The target was a MOSC domain-containing protein from Neisseriales, possibly just one domain of the full protein, and the binder was a nanobody of 121 residues. Every structure and binding effect described here was predicted by computation, and none was measured.

Target sequence: MPMLTALYRYPVKSAHGDALAHCRVDARGLPDDRSWMVADPDGRFITGRECPQLVTVAATVDEAGLHVAAPGREPLTVSRAAFTEPHPAVVWRDGFEAWHGPHAADDWFSDFLDRPVRLMHTGDTRRRVSAFPDIPLSFADGFPLLLIGDASRRQLEHWVGRPLEMARFRPNLVIDGADAFAEDGWKRLRIGEVELELVRPCERCVFTTIDPDTGVRSADGEPLRTLARYRRGERGVLFGQNALVRRGGMLTVGSAVEVLKAA

Starting nanobody, numbered sequentially rather than by an antibody scheme: EVQLVESGGGLVQPGGSLRLSCAASGSLSNMLLMAWYRQAPGKGRELVAGIDNYGSAVYADSVKGRFTISRDNAKNTLYLQMNSLRPEDTAVYYCAFFRLNRRLGIVNIYWGQGTLVTVSS

Predicted starting complex, target first:
């Protein structure tokens, strides 16, 4: 019987993730997941490839707002309410309205990255999943949730020949107790009261070669090189499944995963 | 490694109460969640209740309002207070410890041996 074995939130796009014991989900995914983004002064997303050191920024959330910290720097806390100034934002090819305002946050990240940037918040955004226009979308690339089987990570780790961190792949949900790559055949899941629909294999890029603790890019191109060998699909290199929330509720680590529909 | 020892199971009449205990020992760092599971005959093992490092608890719908999970950090002991017991609560109850492996970003799960709870007239 498959089980939900890890639950992760990434409040700031491209920054370090936060492991959770439990969390409510709704159509937007995990609350505050990818709800903040570091952008250039024109509102354009700054990729983790451009600034790999962003992975070293610890980001957590609570009722007071966003908390960020990095080695050797004063921590920062900003409330959600401080993001009151509308501004155009761009994630890849998507242009939409987002919010900024806290100069302290802009200064913190500009100093951290040694370039002028601003911290943006999704706020009351109108961004939607392209193929599913009724589904709201944060600063995530294209879908509210990413699910990966831990057996798939172990198989990839075996092919690569050294330990391989799940955090490189930035999943929201990690499932164990199924065969490697079993998630590629799943269509519908139930976890407690929550129902998920798996809609698209996740395409992976060079960001997976960045060490999630240090920001250092691997010299040998792994794990992306190995993924390209064994996991190439029509549109790219595949690892993990993008998902939509079809029925919201509480996700709890340790819950059984029921496969309702498979291909 | 983590060692878990459950106690407090037994036979009880419908409407009665029991308190389960789970003593945890060994390497207890990086705890994400401690939890009670149960397994009735011929059924899968199900999550009953869980409690995180901050004392935040979650419950299965079937037990909400009747069961209370708690922990004593000084004794590294997890409790399940079970009130208003029903025949369908009959199961082997297991304690589980979820440890975050911060290096790999995965969770290791440690299980106790279980304690039997029987609810019948």
């Amino acid at each position: 019987m498959p089980m939900l074995t890890a639950l992760y939130r990434y409040p700031v796009k491209s920054a370090h993730g936060d492991a959770l014991a439990h969390c409510r989900v709704d159509a937007r995914g995990l609350p505050d997941d990818r709800s903040w983004m570091v952008a250039d002064p024109d509102g354009r997303f700054i990729t983790g490839r451009e600034c790999p050191q962003l992975v070293t920024v610890a980001a957590t959330v609570d009722e007071a707002g966003l908390h960020v910290a990095a080695p050797g720097r004063e921590p920062l806390t900003v409330s959600r309410a401080a993001f009151t100034e509308p501004h155009p934002a761009v994630v890849w090819r998507d242009g939409f309205e987002a919010w900024h305002g806290p100069h302290a946050a802009d200064d913190w990240f500009s100093d951290f990255l040694d370039r002028p940037v601003r911290l943006m918040h999704t706020g009351d955004t109108r961004r939607r999943v392209s193929a599913f226009p009724d589904i709201p979308l944060s600063f995530a690339d294209g879908f509210p949730l990413l699910l990966i089987g831990d057996a798939s990570r172990r198989q990839l780790e075996h092919w690569v020949g050294r330990p391989l961190e799940m955090a490189r792949f930035r999943p929201n949900l990690v499932i164990d107790g199924a065969d490697a790559f079993a998630e590629d055949g799943w269509k519908r899941l139930r976890i407690g009261e929550v129902e998920l629909e798996l809609v698209r294999p996740c395409e992976r890029c060079v960001f997976t070669t960045i060490d999630p603790d240090t920001g250092v890019r691997s010299a040998d191109g792994e794990p992306l090189r190995t993924l390209a060998r064994y996991r190439r699909g029509e549109r790219g290199v595949l690892f993990g499944q993008n998902a939509l929330v079809r029925r919201g509720g509480m996700l709890t680590v340790g819950s059984a995963v029921e496969v309702l529909k498979a291909a | 490694e983590v060692q878990l020892v459950e106690s407090g199971g037994g036979l009880v009449q419908p409407g009665g109460s029991l308190r389960l205990s789970c003593a945890a020992s060994g390497s207890l760092s990086n705890m994400l969640l401690m939890a009670w599971y149960r397994q009735a005959p011929g059924k899968g093992r199900e999550l009953v209740a869980g409690i995180d490092n901050y004392g935040s608890a979650v419950y299965a719908d079937s037990v909400k309002g009747r069961f209370t999970i708690s922990r004593d950090n000084a004794k590294n002991t997890l409790y399940l207070q079970m009130n208003s017991l029903r025949p369908e609560d009959t199961a082997v109850y297991y304690c589980a410890f979820f440890r975050l492996n911060r290096r790999l970003g995965i969770v290791n799960i440690y299980w106790g041996q279980g304690t039997l709870v029987t609810v019948s007239s």

The site consisted mostly of loops, with short stretches of strand. At the start, the nanobody's CDR1 lay against target L20 and A21, CDR2 hydrogen-bonded to H22, and framework residues covered T252 and G254. CDR3 reached from T5, A6 and Y8 across to E165 and M166. Each mutant was made from, and compared with, the best design so far, called the template.

## Mutant 1: positions 33 and 105

L33F in CDR1 with G105R in CDR3 was predicted to impair binding severely. F33 added target T252 to the leucine's contact with A21. R105 kept the backbone hydrogen bond to target Y8, reached H16 and A167, and formed a salt bridge with D213. Elsewhere, binder L32 lost target V253, S56 its hydrogen bond to H22, and V58 its contact with T252. These mixed changes did not readily explain so large a drop.

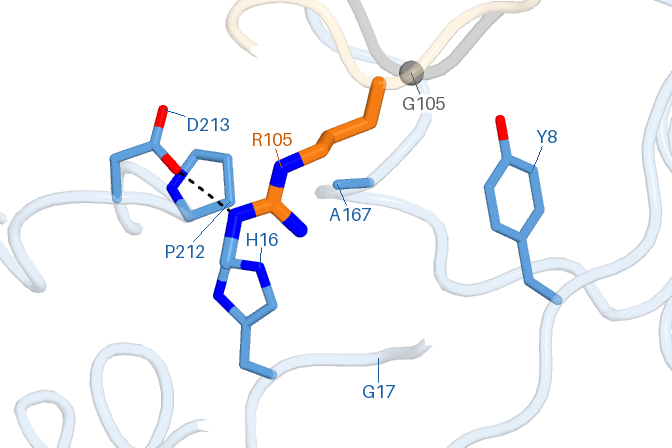
G105R near target Y8, H16, A167 and D213, with the old side chain gray, the new one orange and target residues blue. Here and below, any dashes link polar atoms that lie close in one sampled model; the text follows the consensus of the predictions, so the two can differ.

## Mutant 2: positions 33 and 105

With L33Y and G105D, predicted affinity fell sharply. Neither new residue could be placed reliably. An aspartate near target E165 and D213 might be repelled, and a tyrosine hydroxyl might suit the surface at A21 poorly, but both ideas remained conjecture.

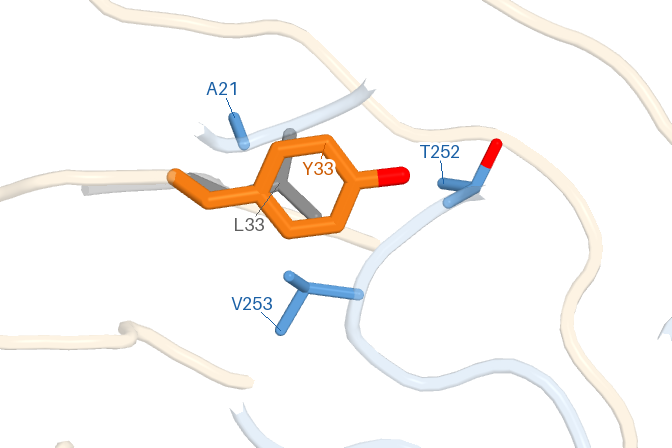
L33Y beside target A21, T252 and V253.

## Mutant 3: positions 33, 105 and 107

Combining L33F, G105Y and V107P increased predicted affinity, and this became the template. F33 spread over target A21, T252 and V253. Y105 retained the backbone bond to Y8, lay against H16, E165, A167, P212 and D213, and hydrogen-bonded to D213. P107 covered T5 and A6 as valine had. Because mutant 1 also carried F33, the difference between them lay at 105 or 107. Plausibly, a neutral ring filled the space at 105 better than a charged side chain.

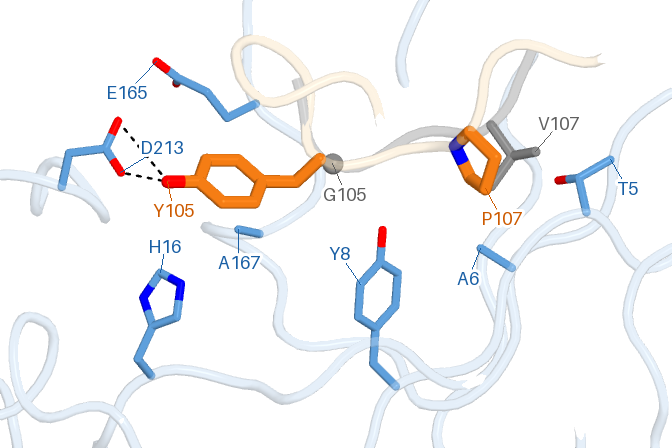
G105Y and V107P among target T5, A6, Y8, H16, E165, A167 and D213.

## Mutant 4: positions 100 and 103

The CDR3 pair L100R and R103N was expected to give a much weaker binder. In the template, L100 rested on target A19 and R103 on P163, whereas the mutant had no dependable pose. A charge beside the small, nonpolar A19 may have been costly, though neither substitution was tested alone.

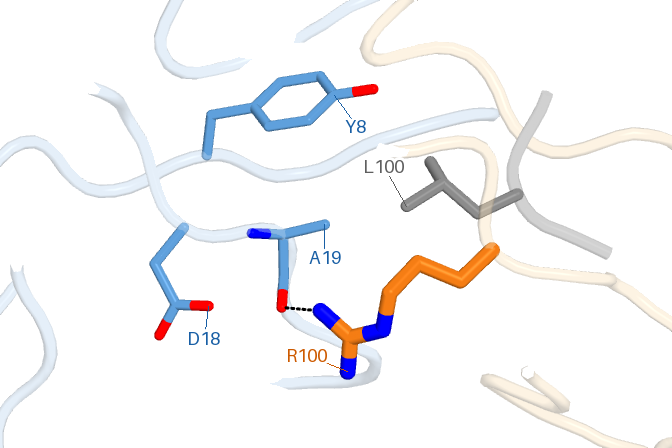
L100R near target Y8, D18 and A19.

## Mutant 5: positions 98 and 104

Predicted affinity was far lower with F98M and L104Y. Methionine kept target V253 but lost G254, where a flat ring can approach the backbone closely. Y104 lay on P163 and E165 without the leucine's main-chain hydrogen bond to M166. Its neighbour, binder Y105, moved toward target Y8 and G17 and lost its bond to D213.

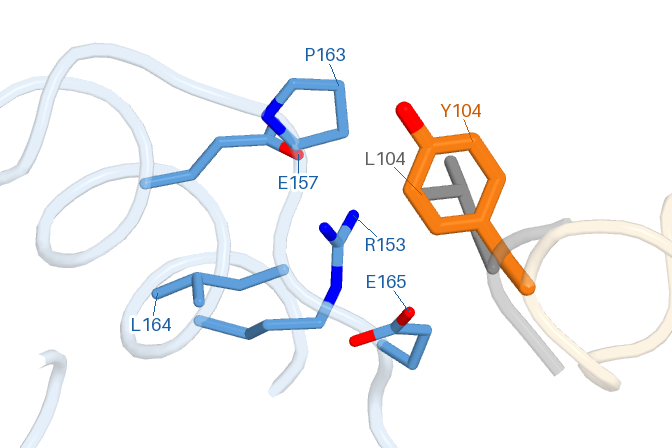
L104Y near target P163, L164 and E165.

## Mutant 6: positions 32, 107 and 109

L32F, P107V and I109W together were inferior by the score. The larger rings did reach further: F32 added target A19 to L20 and A21, and W109 added M3 to T5. V107 matched the proline's contacts. However, binder F33 lost target V253, and Y105 lost E165 and its bond to D213, so the extra bulk may have unsettled existing packing.

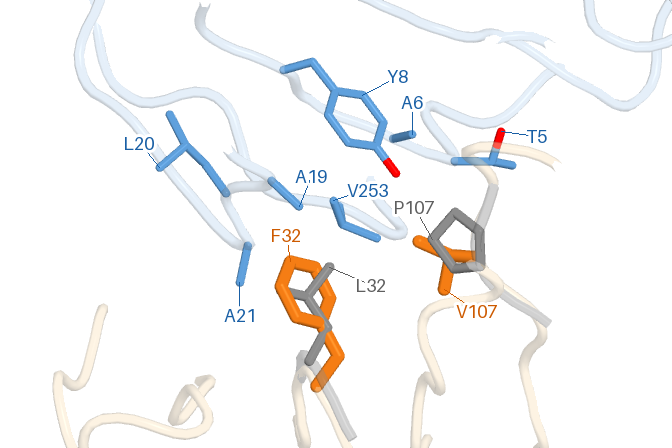
L32F and P107V with target T5, A6, A19, L20 and A21.

## Mutant 7: positions 56 and 58

In CDR2, S56E and V58P were predicted to improve binding, and both were carried forward. The contacts hardly explained it: E56 only grazed target H22, as serine had, and proline replaced valine against the same histidine. Proline may have stiffened the backbone in a useful shape.

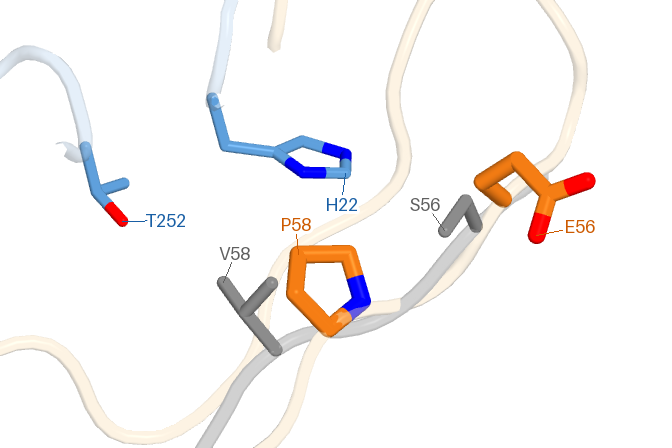
S56E and V58P beside target H22 and T252.

## Mutant 8: positions 32 and 33

L32H with F33L brought a steep decrease in predicted affinity and left the pose uncertain. In the template, L32 covered target A19, L20 and A21, while F33 bridged A21, T252 and V253. A polar imidazole beside a smaller side chain probably matched this largely nonpolar patch poorly.

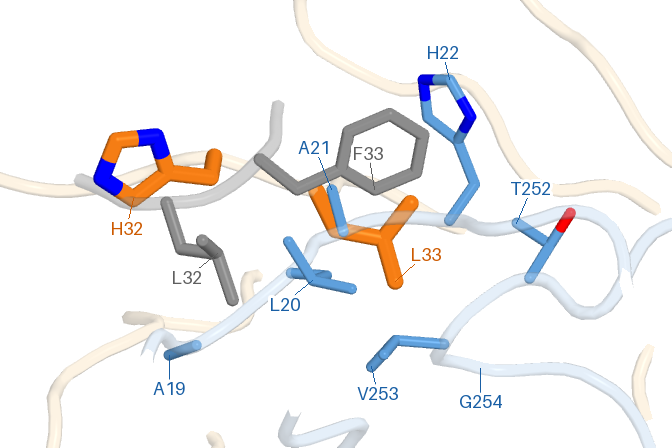
L32H and F33L near target A19, L20, A21, T252 and V253.

## Mutant 9: positions 32 and 52

The mutant carrying L32I and D52V was also expected to be a far weaker binder. Isoleucine, which branches closer to the backbone, merely brushed target A21 where leucine had covered A19 through A21. Valine could not replace the aspartate's hydrogen bond to H22 and made only glancing contact with A21 and H22. Either loss could have been responsible.

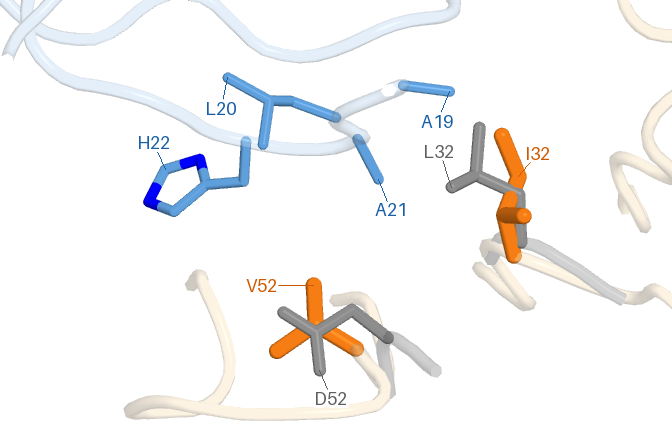
L32I and D52V facing target A19, L20, A21 and H22.

## Mutant 10: positions 58 and 104

P58E and L104Y were predicted to impair binding greatly. Glutamate exchanged the proline's packing on target H22 for marginal contact with H22, M250 and T252. This time Y104 kept the main-chain bond to M166 and lay against R153, P163 and L164, while binder Y105 lost target E165 and P212. Both mutants with Y104 thus fared badly and disturbed Y105, although each carried another substitution.

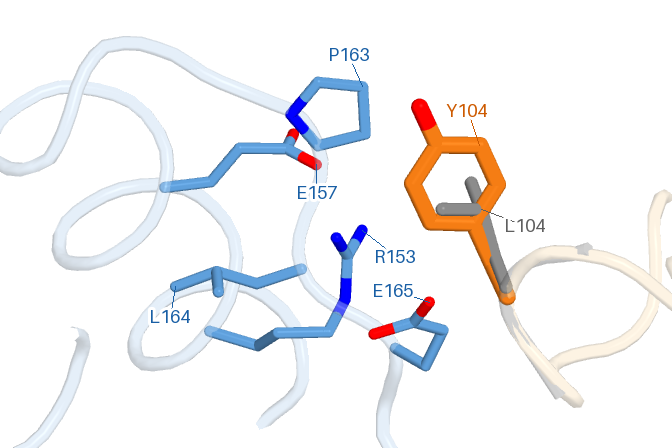
L104Y against target R153, P163 and L164.

## Mutant 11: positions 54 and 107

Predicted affinity was higher with Y54R and P107S, which made the new template. Where tyrosine had skimmed target D18, arginine formed a salt bridge with it, despite the like charge of R9 nearby. S107 gave up the proline's contact with A6.

The pose also shifted. Binder R103 gained a backbone hydrogen bond to target H16 and packed against D213, while L104 and Y105 lost their backbone bonds to M166 and Y8, respectively. The gain could have come from either substitution, perhaps through this rearrangement.

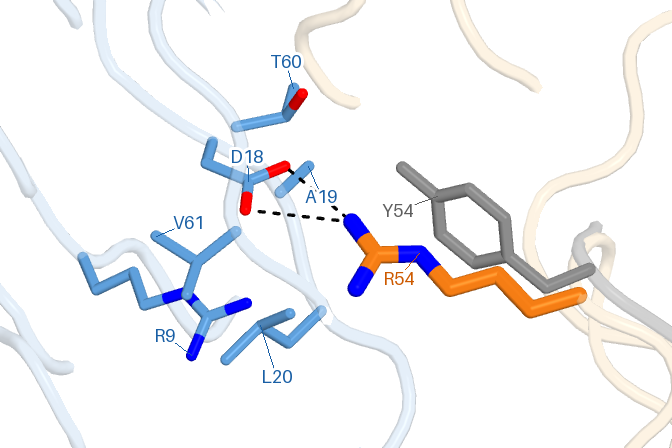
Y54R near target R9 and D18.

## Mutant 12: positions 33 and 58

Restoring the starting residues with F33L and P58V lowered predicted affinity. Leucine held target A21 and V253 but fell short of T252, consistent with a preference for the larger ring. Valine still packed on H22, but binder E56 no longer did, and R54 lost its salt bridge to target D18.

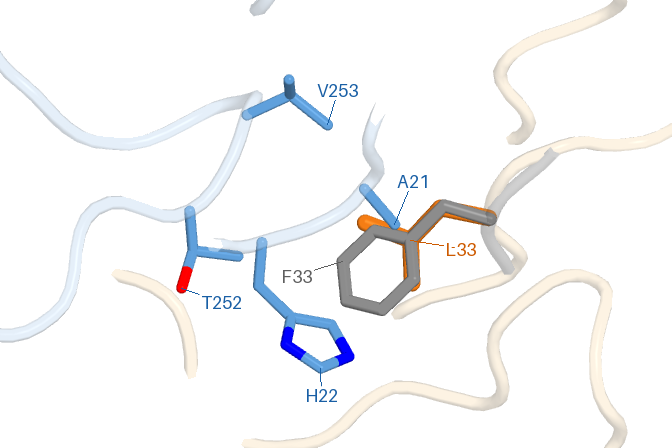
F33L beside target A21, T252 and V253.

## Mutant 13: positions 58, 103 and 104

P58S, R103D and L104V made a markedly inferior design by the score, with no trustworthy pose. R103 had formed salt bridges with target E165 and D213, so an aspartate there would probably be repelled. L104 had only grazed A19, but removing the proline from H22 may also have contributed.

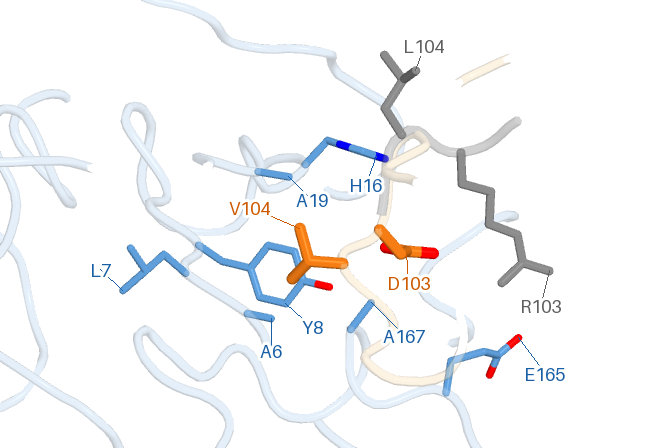
R103D and L104V near target H16, A19 and E165, with the mutant laid onto the template's pose.

## Mutant 14: positions 54, 102 and 105

Predicted affinity decreased drastically with R54Y, R102P and Y105G. Y54 lost the salt bridge to target D18, and P102 lost the arginine's faint contact with D213. Glycine gave up the ring's packing on Y8, H16, G17 and A167, and the earlier backbone bonds to Y8 and M166 returned. Losing the ring seemed the likeliest cause, though proline could also have distorted CDR3.

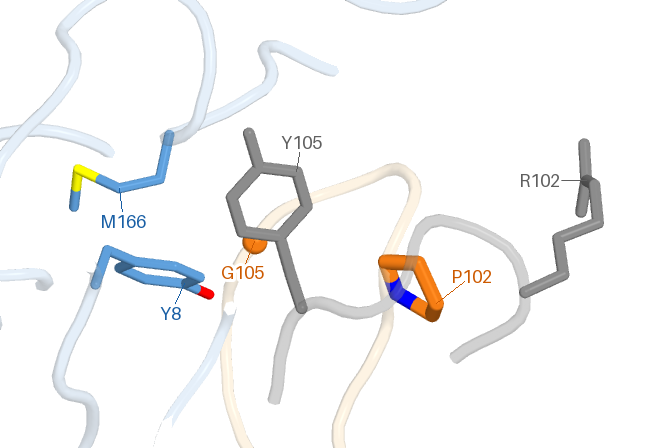
Y105G and R102P near target Y8 and M166, with the old binder laid onto the new pose.

## Mutant 15: positions 52 and 106

D52H plus I106A was expected to bind far more weakly, and its placement was unreliable. D52 had hydrogen-bonded to target H22, while I106 had packed on A6 and bonded through its backbone to Y8. Histidine may have crowded H22, and alanine would offer A6 less surface.

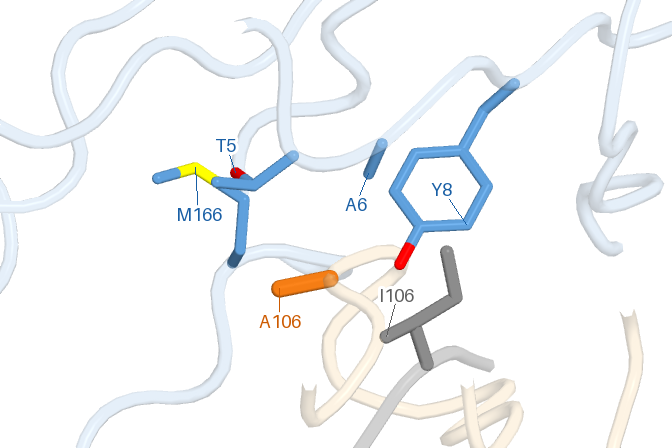
I106A near target A6 and Y8, with the mutant laid onto the template's pose.

## Mutant 16: positions 54 and 103

R54Q and R103L left predicted affinity essentially unchanged, and the template was retained. Q54 made no lasting target contact. L103 kept the backbone bond to target H16 and the packing on D213. Since the salt bridges to D18, E165 and D213 all disappeared at no evident net cost, they were probably less important than they looked.

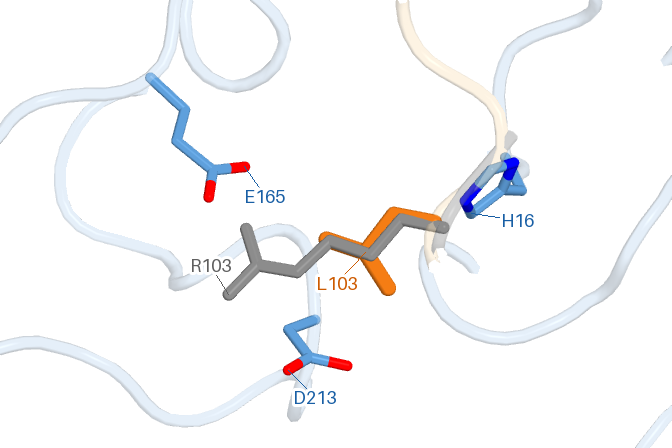
R103L among target H16, E165 and D213.

## What the predictions favored

The best design was mutant 11, which carried L33F, Y54R, S56E, V58P, G105Y and V107S relative to the start. Its predicted affinity was far higher than the starting nanobody's, and its interface was modelled with confidence.

Final sequence: EVQLVESGGGLVQPGGSLRLSCAASGSLSNMLFMAWYRQAPGKGRELVAGIDNRGEAPYADSVKGRFTISRDNAKNTLYLQMNSLRPEDTAVYYCAFFRLNRRLYISNIYWGQGTLVTVSS

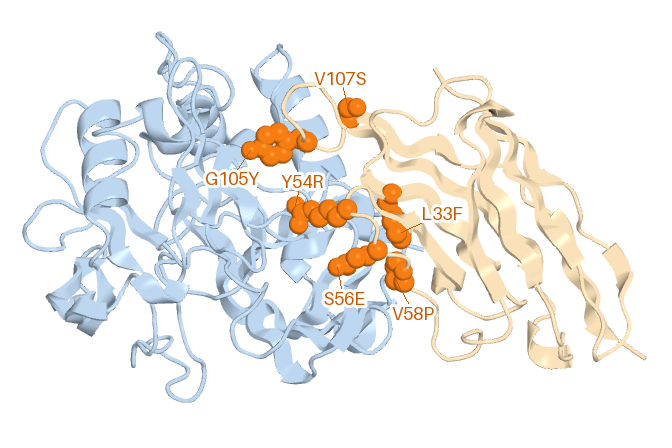
The final complex, with the target pale blue, the binder pale orange and side chains that differ from the start as orange spheres.

Because substitutions always came in groups, the preferences at single positions remained inferences. The predictions favored nonpolar coverage of target A19 to A21 and T252 to G254, supplied by binder L32, F33 and F98 with framework Y37 and L47. At target H22 they favored a small hydrogen-bonding partner, D52, with P58 packed alongside. In CDR3 they favored a tyrosine at 105 against target Y8, H16, G17 and A167, and an aliphatic side chain at 106 against A6. Positions 54 and 103 accepted arginine but did not appear to need its charge.

The changes to avoid, on these predictions, were acidic residues at 103 or 105, arginine or glycine at 105, tyrosine at 104, arginine at 100, and the replacements tried for L32, D52 and P58. Overall, this surface seemed to reward close packing more than added salt bridges.